Q: What is the target, and where does the binder sit on it? These are the starting sequences.

Target: MSNALLVVDVQNWGFAGDWPVPDHEALLERIRERVESARANGELVVWVQNDGDADEMDAPGEFFWELTLAPADGERVWRKTTKDVFESNPDMAAWLRDQGVTSLDIIGLQSEMCVRSSTLGARDAGFIARPVAGLHGTYPEGTHDESGPTGVTAAELSARVDAELA

Starting binder: SAVEEFLDYLARKTGRPDLPDRLPDEAKRALEEAFSDPAVRAFVEKHAEKGYPFTQIYHAFRSSGRESEALREFYRSYLRILAE

In silico complex, binder last:
């Protein structure tokens, strides 16, 4: 017993509405399949849900804040307000160790934001941790900025994160 | 009007032709108020011309440090419609 699947910010803001991540349907299906495989193999599934500010799309209690996939009985949801889930949750590392976890597969949204930051946070807490290629996604680089897109696609940005954290 | 044109844009962009009719009058008044500020209107229209969905436009607006209570009020109503 040693690996857990950390499912980061798989919430309706990225998978529904007018601005889902590129290729969101295929990404969600791959994530769903990986979660089902984890359950079938007795691998612990741990959910992370980001709480946005009151004027954000992902403000708690709104549709776009809700998890897109349902946690099963016994699967814990950790809420966060920081990119790194461990920063918001000082007890999380100890809890994971109490579950027997030594390594983490990290999937979800966004590759270069919460996925990257939580991978680094997990490593700083002493876990073997990596994002899983093909199971995390994002928007094109610069999409959120006033200056606009840089020309780096969502897929290229995700691949950069995979390469950085290999 | 600019408001009507923008609402038509949103209907097309979301594939929801009934969206302008589903917005409450309060939301439409909020958009009118937001567009009465030329800087707010210019920002929104410039990004709409690029084909961005309104959620992306609003996020870029806030990320730039701009504020408009009226635009925020409209955005929240818009999100409720999208959630239906």
């Amino acid at each position: 017993m040693s690996n857990a699947l950390l499912v980061v910010d798989v919430q309706n803001w990225g998978f529904a509405g007018d601005w889902p991540v590129p290729d969101h349907e295929a990404l969600l299906e791959r994530i769903r399949e990986r979660v089902e495989s984890a359950r079938a193999n007795g691998e612990l599934v741990v959910w992370v849900q980001n709480d946005g500010d009151a004027d954000e799309m992902d403000a708690p209690g709104e549709f776009f804040w809700e998890l897109t996939l349902a946690p099963a009985d016994g699967e814990r949801v950790w809420r966060k307000t920081t990119k790194d889930v461990f920063e918001s949750n000082p007890d999380m590392a100890a809890w994971l160790r109490d579950q027997g976890v030594t390594s983490l597969d990290i999937i979800g949204l966004q590759s270069e934001m919460c996925v990257r930051s939580s991978t680094l946070g997990a490593r700083d807490a002493g876990f073997i941790a990596r994002p899983v290629a093909g199971l995390h996604g994002t928007y094109p680089e610069g999409t959120h900025d006033e200056s606009g897109p840089t020309g780096v696609t969502a897929a290229e940005l995700s691949a950069r994160v995979d390469a950085e954290l290999a | 009007s600019a408001v009507e044109e923008f609402l038509d844009y949103l209907a097309r962009k979301t594939g929801r032709p009934d969206l302008p009719d589903r917005l409450p009058d309060e939301a439409k008044r909020a958009l009118e108020e937001a567009f009465s500020d030329p800087a707010v209107r210019a920002f929104v229209e410039k990004h709409a011309e690029k084909g961005y969905p309104f959620t992306q436009i609003y996020h870029a607006f806030r990320s730039s440090g701009r504020e408009s209570e009226a635009l925020r009020e409209f955005y929240r109503s818009y999100l409720r419609i999208l959630a239906e």

A: The target is an isochorismatase family protein from an Actinomycetes bacterium, possibly just one domain of it. The site is mostly loops, where the target's acidic Asp18, Asp55, Glu56, Glu62 and Glu146 accompany Trp19, Met57 and His144, while a helix supplies Phe63 and Phe64. The 84-residue minibinder meets it mainly with helices 5 and 6. All structures and effects on binding here are computed, not measured, with each verdict reflecting how a structure prediction model rates the interface.

Q: With the starting design as the baseline, what does Thr55→Trp do in the binder's helix 5?

A: It is predicted to be very harmful. Threonine hydrogen-bonds to target Asp18 through both backbone and side chain, and rests against target Trp19 and Met57. The mutant cannot be placed reliably, perhaps because an indole is too bulky for that space.

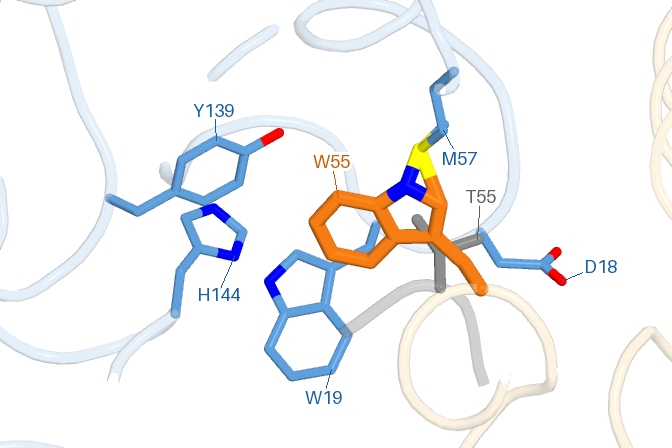
Thr55→Trp, with the old side chain in gray, the new in orange, and target Asp18, Trp19, Met57, Tyr139 and His144 in blue. Only one of the repeated predictions is pictured each time, with dashes for its possible hydrogen bonds; the text goes by what most predictions agree on, which may be fewer bonds.

Q: What about Ala83→Arg, in helix 6?

A: This mutant is inferior by the score. Either residue lies against target Phe63, but binder Ser64 and Arg72 lose touch with target Glu146 and Asp55, respectively. The longer side chain may shift how the binder sits.

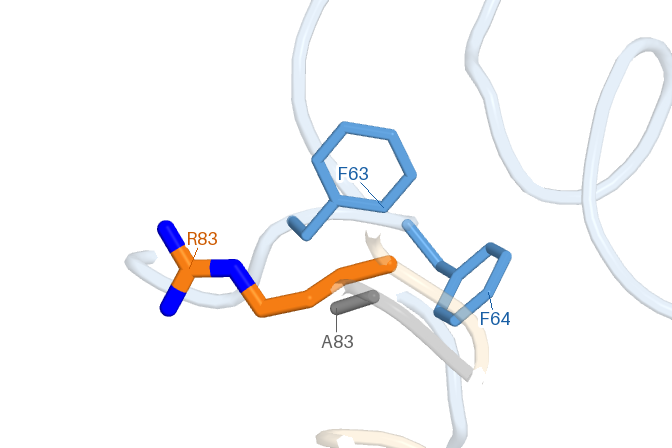
Ala83→Arg beside target Phe63 and Phe64.

Q: And Arg62→Lys, in helix 5?

A: The mutation is predicted to be helpful and joins the baseline. Arginine forms a salt bridge with target Asp55, whereas lysine pairs with both Asp55 and Glu56. Its compact charged tip may fit better between these acids. Binder Arg80 also gains a salt bridge to target Glu62.

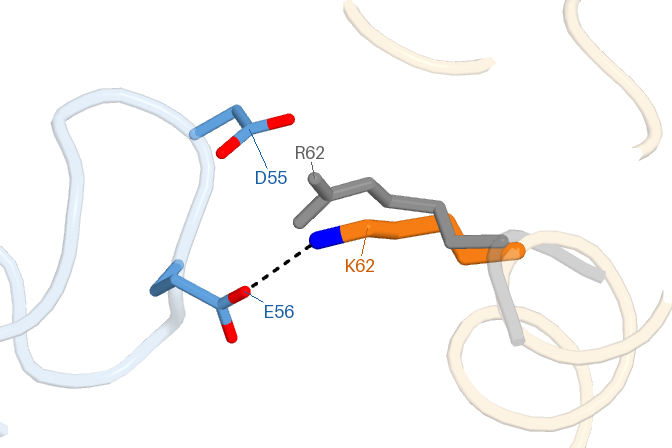
Arg62→Lys with target Asp55 and Glu56.

Q: How does Arg76→Gln fare in helix 6?

A: By the score, it is far inferior to the new baseline. Arginine hydrogen-bonds to the backbone of target Ala54 and pairs with target Glu62, while the shorter, neutral glutamine only grazes target Asp55. Binder Arg80 loses its salt bridge too, and binder Gln56 its hydrogen bond to the backbone of target Thr143. Reach and positive charge probably both matter here.

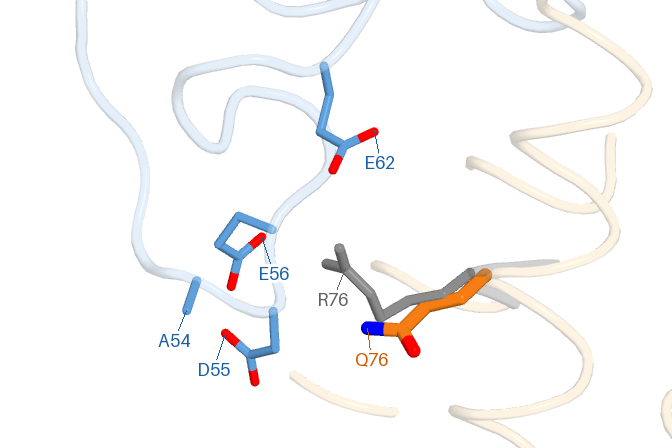
Arg76→Gln among target Ala54, Asp55, Glu56 and Glu62.

Q: What happens with Thr55→Ser in the binder?

A: It is predicted to be harmless but brings no gain, so threonine stays. Serine preserves the hydrogen bonds to target Asp18 and the contact with Trp19 and Met57, suggesting that threonine's methyl group is dispensable.

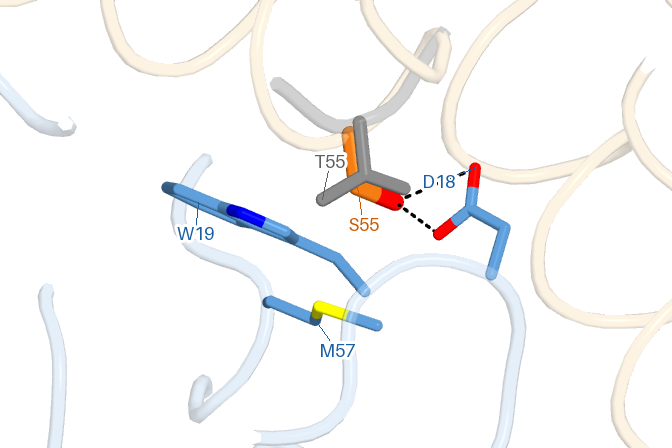
Thr55→Ser with target Asp18, Trp19 and Met57.

Q: And His47→Tyr, in helix 4?

A: That mutant is far inferior by the score. Histidine hardly reaches target Glu146, whereas tyrosine lies against it and hydrogen-bonds to its backbone. Elsewhere, binder Arg80 loses its bridge to target Glu62. These contacts do not readily explain so large a drop.

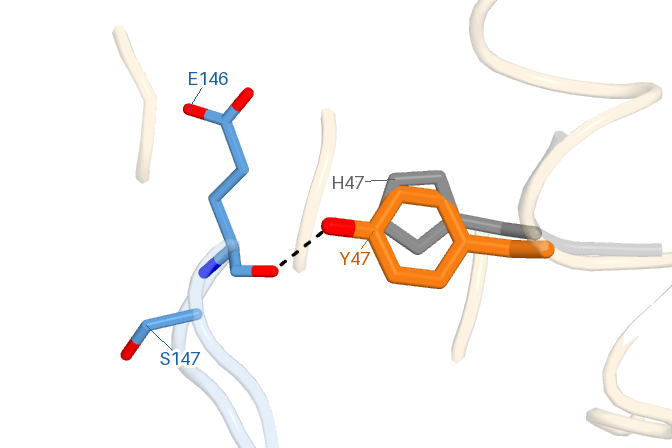
His47→Tyr near target Glu146 and Ser147.

Q: What does Thr55→Asp do in the binder?

A: It is predicted to be very harmful. Threonine's contacts with target Asp18, Trp19 and Met57 give way to an uncertain binding arrangement. Aspartate is close to threonine in size, so the likely trouble is its negative charge beside target Asp18.

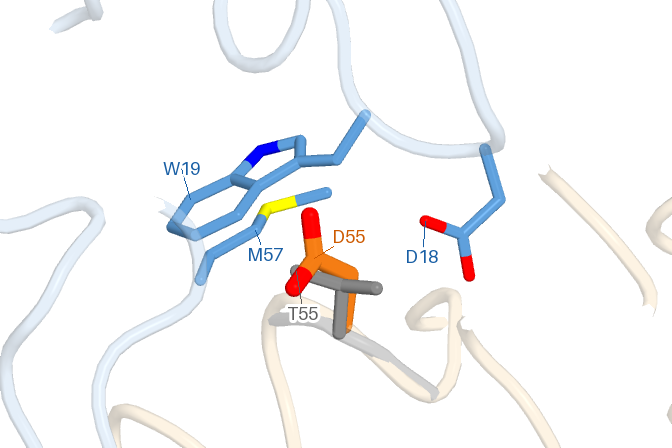
Thr55→Asp laid onto the baseline's pose, with target Asp18, Trp19 and Met57.

Q: How about Lys62→Asn, in helix 5?

A: It is inferior by the score, so lysine stays. The salt bridges to target Asp55 and Glu56 vanish, leaving a faint touch on Glu56, presumably because asparagine is short and uncharged. Binder Arg72 picks up a bridge to target Asp55, but binder Phe43 and Gln56 part from target Glu146 and Thr143, respectively.

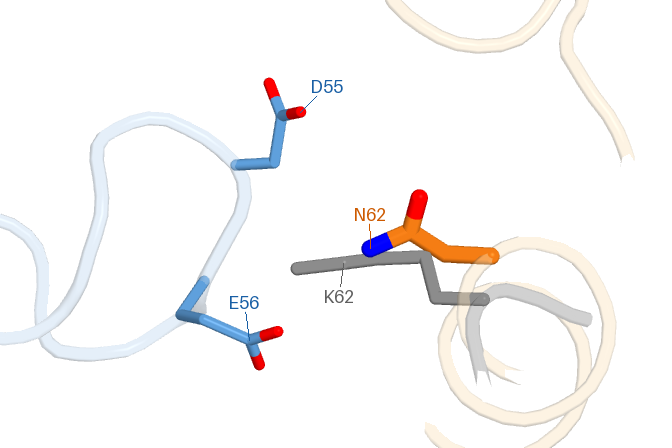
Lys62→Asn beside target Asp55 and Glu56.

Q: What comes of Ala70→Pro, in helix 6?

A: The mutant is level by the score and is not kept. Neither residue makes lasting contact with the target. Proline often disrupts helices, but this position seems to tolerate it.

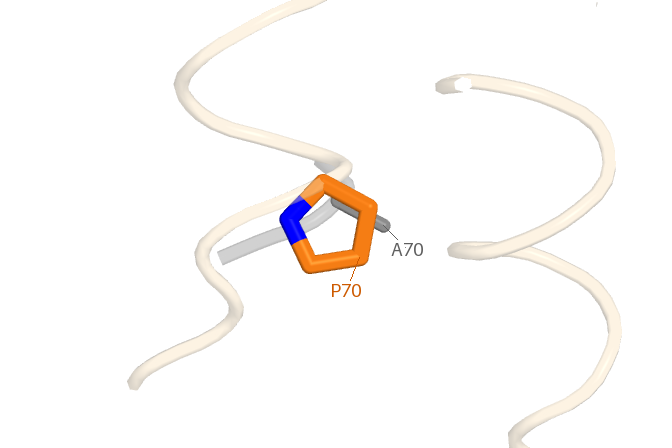
Ala70→Pro, with no target residue close enough to draw.

Q: And Tyr78→Phe, in the same helix?

A: This mutation is predicted to be very harmful. Tyrosine leans on target Asp18 and hydrogen-bonds to it, and with phenylalanine no dependable pose emerges. Only the hydroxyl is removed, which suggests that a wholly nonpolar ring suits this acidic neighbor poorly.

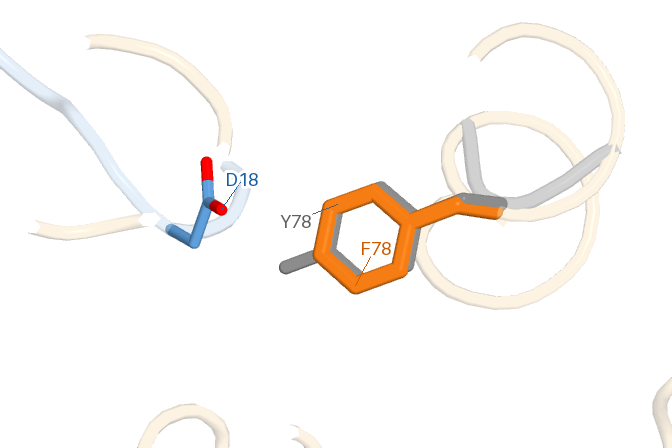
Tyr78→Phe laid onto the baseline's pose, beside target Asp18.

Q: What about Tyr78→Gly?

A: By the score it is far inferior, and the binder's placement is again uncertain. Glycine has nothing to replace tyrosine's contact with target Asp18, and its flexibility may also loosen the helix.

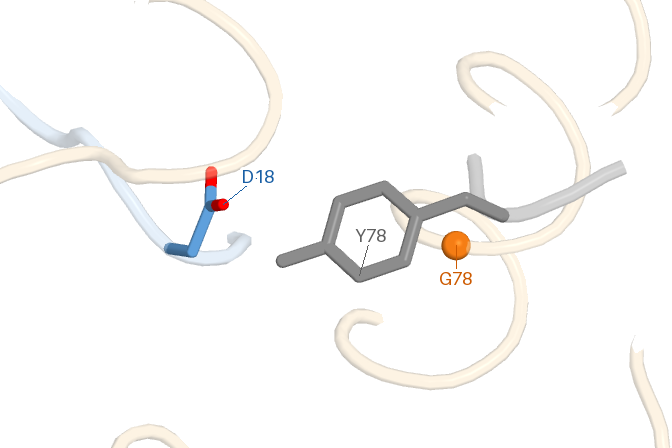
Tyr78→Gly laid onto the baseline's pose, beside target Asp18.

Q: How does Arg72→Met fare in helix 6?

A: It is predicted to be harmful. Both side chains rest against target Asp55, so the contacts leave the result unexplained. One possibility is that arginine's charge attracts this acidic loop even without a steady salt bridge.

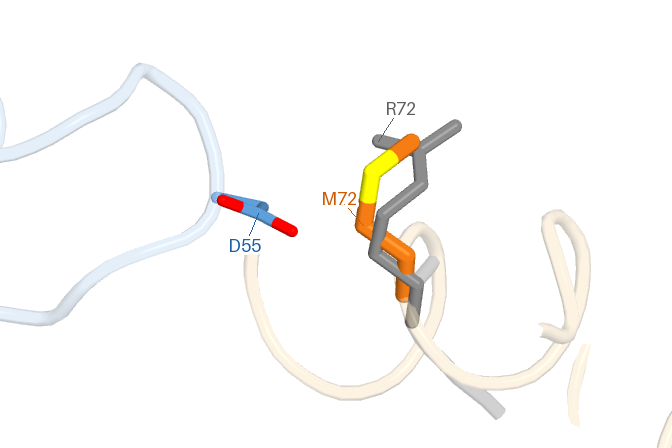
Arg72→Met next to target Asp55.

Q: And Ala60→Ile, in helix 5?

A: This mutant is superior by the score and becomes the baseline, retaining Lys62. Alanine scarcely reaches target His144, Asp145 and Glu146, while isoleucine settles against them all. The larger, branched side chain probably fills a gap along that loop. Binder Leu82 also gains contact with target Gly17.

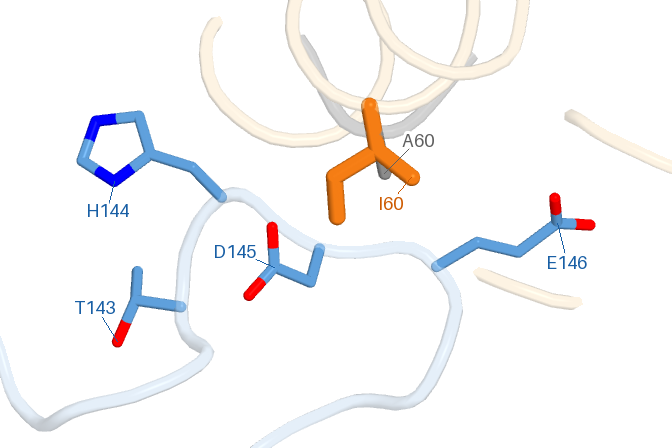
Ala60→Ile with target Thr143, His144, Asp145 and Glu146.

Q: What does Ala39→Ser do in helix 4?

A: It is predicted to be harmless, with no advantage, and alanine remains. Neither residue consistently touches the target, so the added hydroxyl apparently finds no partner there.

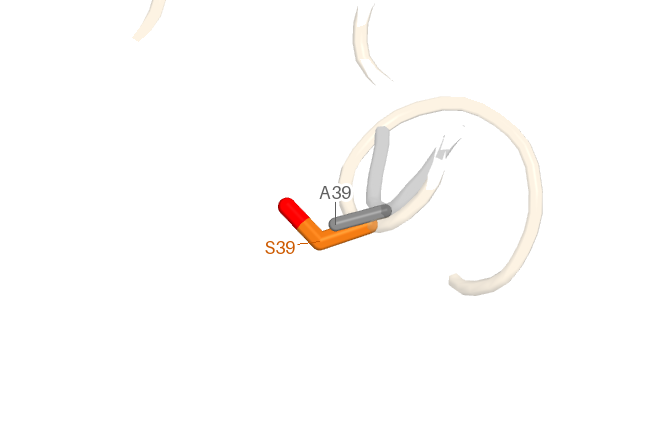
Ala39→Ser, with no target residue near enough to show.

Q: How about Glu67→Arg, in the loop between helices 5 and 6?

A: The mutant roughly ties by the score, leaving the baseline unchanged. Neither side chain engages the target steadily. Even against an acidic site, extra positive charge seems to add little without a partner nearby.

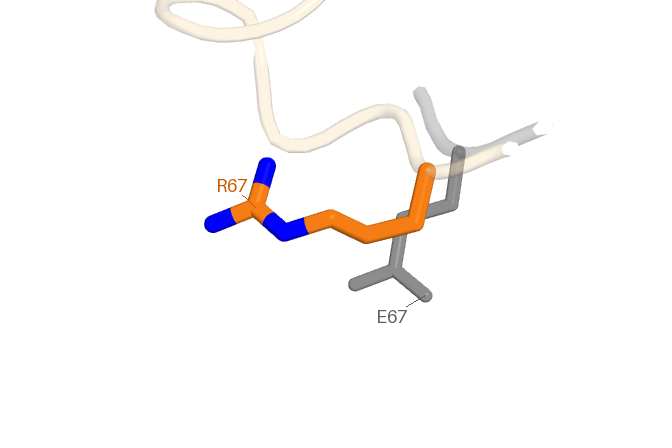
Glu67→Arg, with no target residue in drawing range.

Q: And Lys50→Gln, in helix 4?

A: It is predicted to be neutral and is not carried forward. This position has no stable target contact before or after. Binder Gln56 stops packing against target Thr143, at no evident cost.

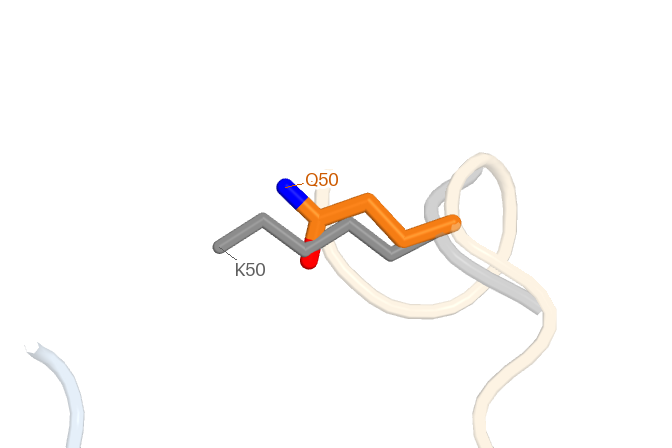
Lys50→Gln, with no target residue close enough to appear.

Q: What happens with Arg66→Phe, in the loop after helix 5?

A: It is about even by the score, so arginine stays. The salt bridge to target Glu146 goes, and phenylalanine finds no lasting contact. However, binder Lys46 now pairs with Glu146 and binder Ser64 hydrogen-bonds to it, which may compensate. Binder Gln56 again loses its packing against target Thr143.

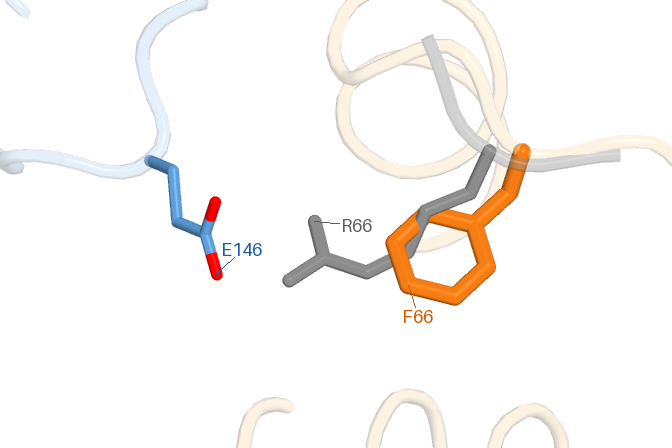
Arg66→Phe near target Glu146.

Q: What about Tyr78→His, in helix 6?

A: The mutation is predicted to be harmless, without improving on tyrosine, which stays. Histidine only brushes target Asp18, where tyrosine makes a hydrogen bond. Binder Gln56 and Arg72 lose their packing against target Thr143 and Asp55, and binder Arg80 its salt bridge. The contacts do not explain this tolerance. Given the phenylalanine and glycine results, a polar ring may matter more than that particular hydrogen bond.

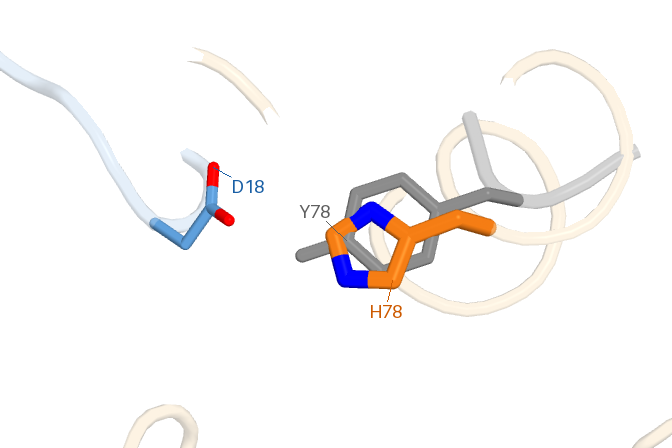
Tyr78→His beside target Asp18.

Q: Which design comes out best overall?

A: The one carrying Arg62→Lys and Ala60→Ile. It is far superior to the start by the score, and its interface is predicted with confidence.

Final binder: SAVEEFLDYLARKTGRPDLPDRLPDEAKRALEEAFSDPAVRAFVEKHAEKGYPFTQIYHIFKSSGRESEALREFYRSYLRILAE

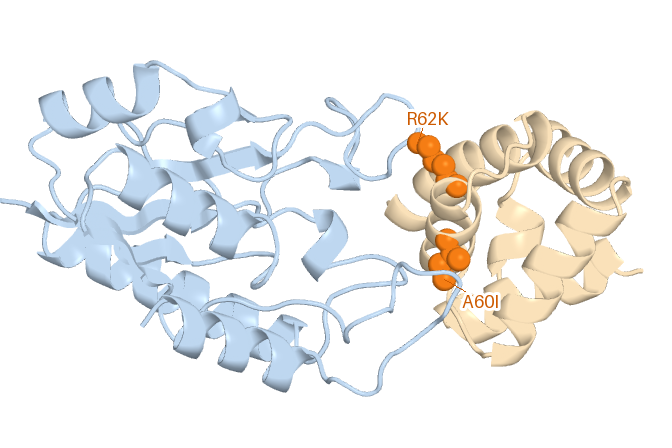
The whole final complex, with the target in pale blue, the binder in pale orange, and the side chains from Ala60→Ile and Arg62→Lys as orange spheres.

Q: So what does this target want from a binder?

A: Around target Asp18 and Trp19, the predictions favor a small hydroxyl-bearing residue, threonine or serine, at binder position 55, and a polar ring, tyrosine or histidine, at 78. Facing target Asp55, Glu56 and Glu62, they favor positive charge: lysine over arginine at binder position 62, and arginine at 72 and 76. Along the target loop from His144 to Glu146, they prefer isoleucine to alanine at binder position 60. Binder Leu79 and Leu82 cover target Phe64 in the model, though no mutant tests them.

The predictions argue against great bulk or negative charge at binder position 55, phenylalanine or glycine at 78, and neutral replacements at 62, 72 and 76. They also disfavor tyrosine at 47 and arginine at 83, so an added contact or positive charge is no benefit in itself and has to suit its place.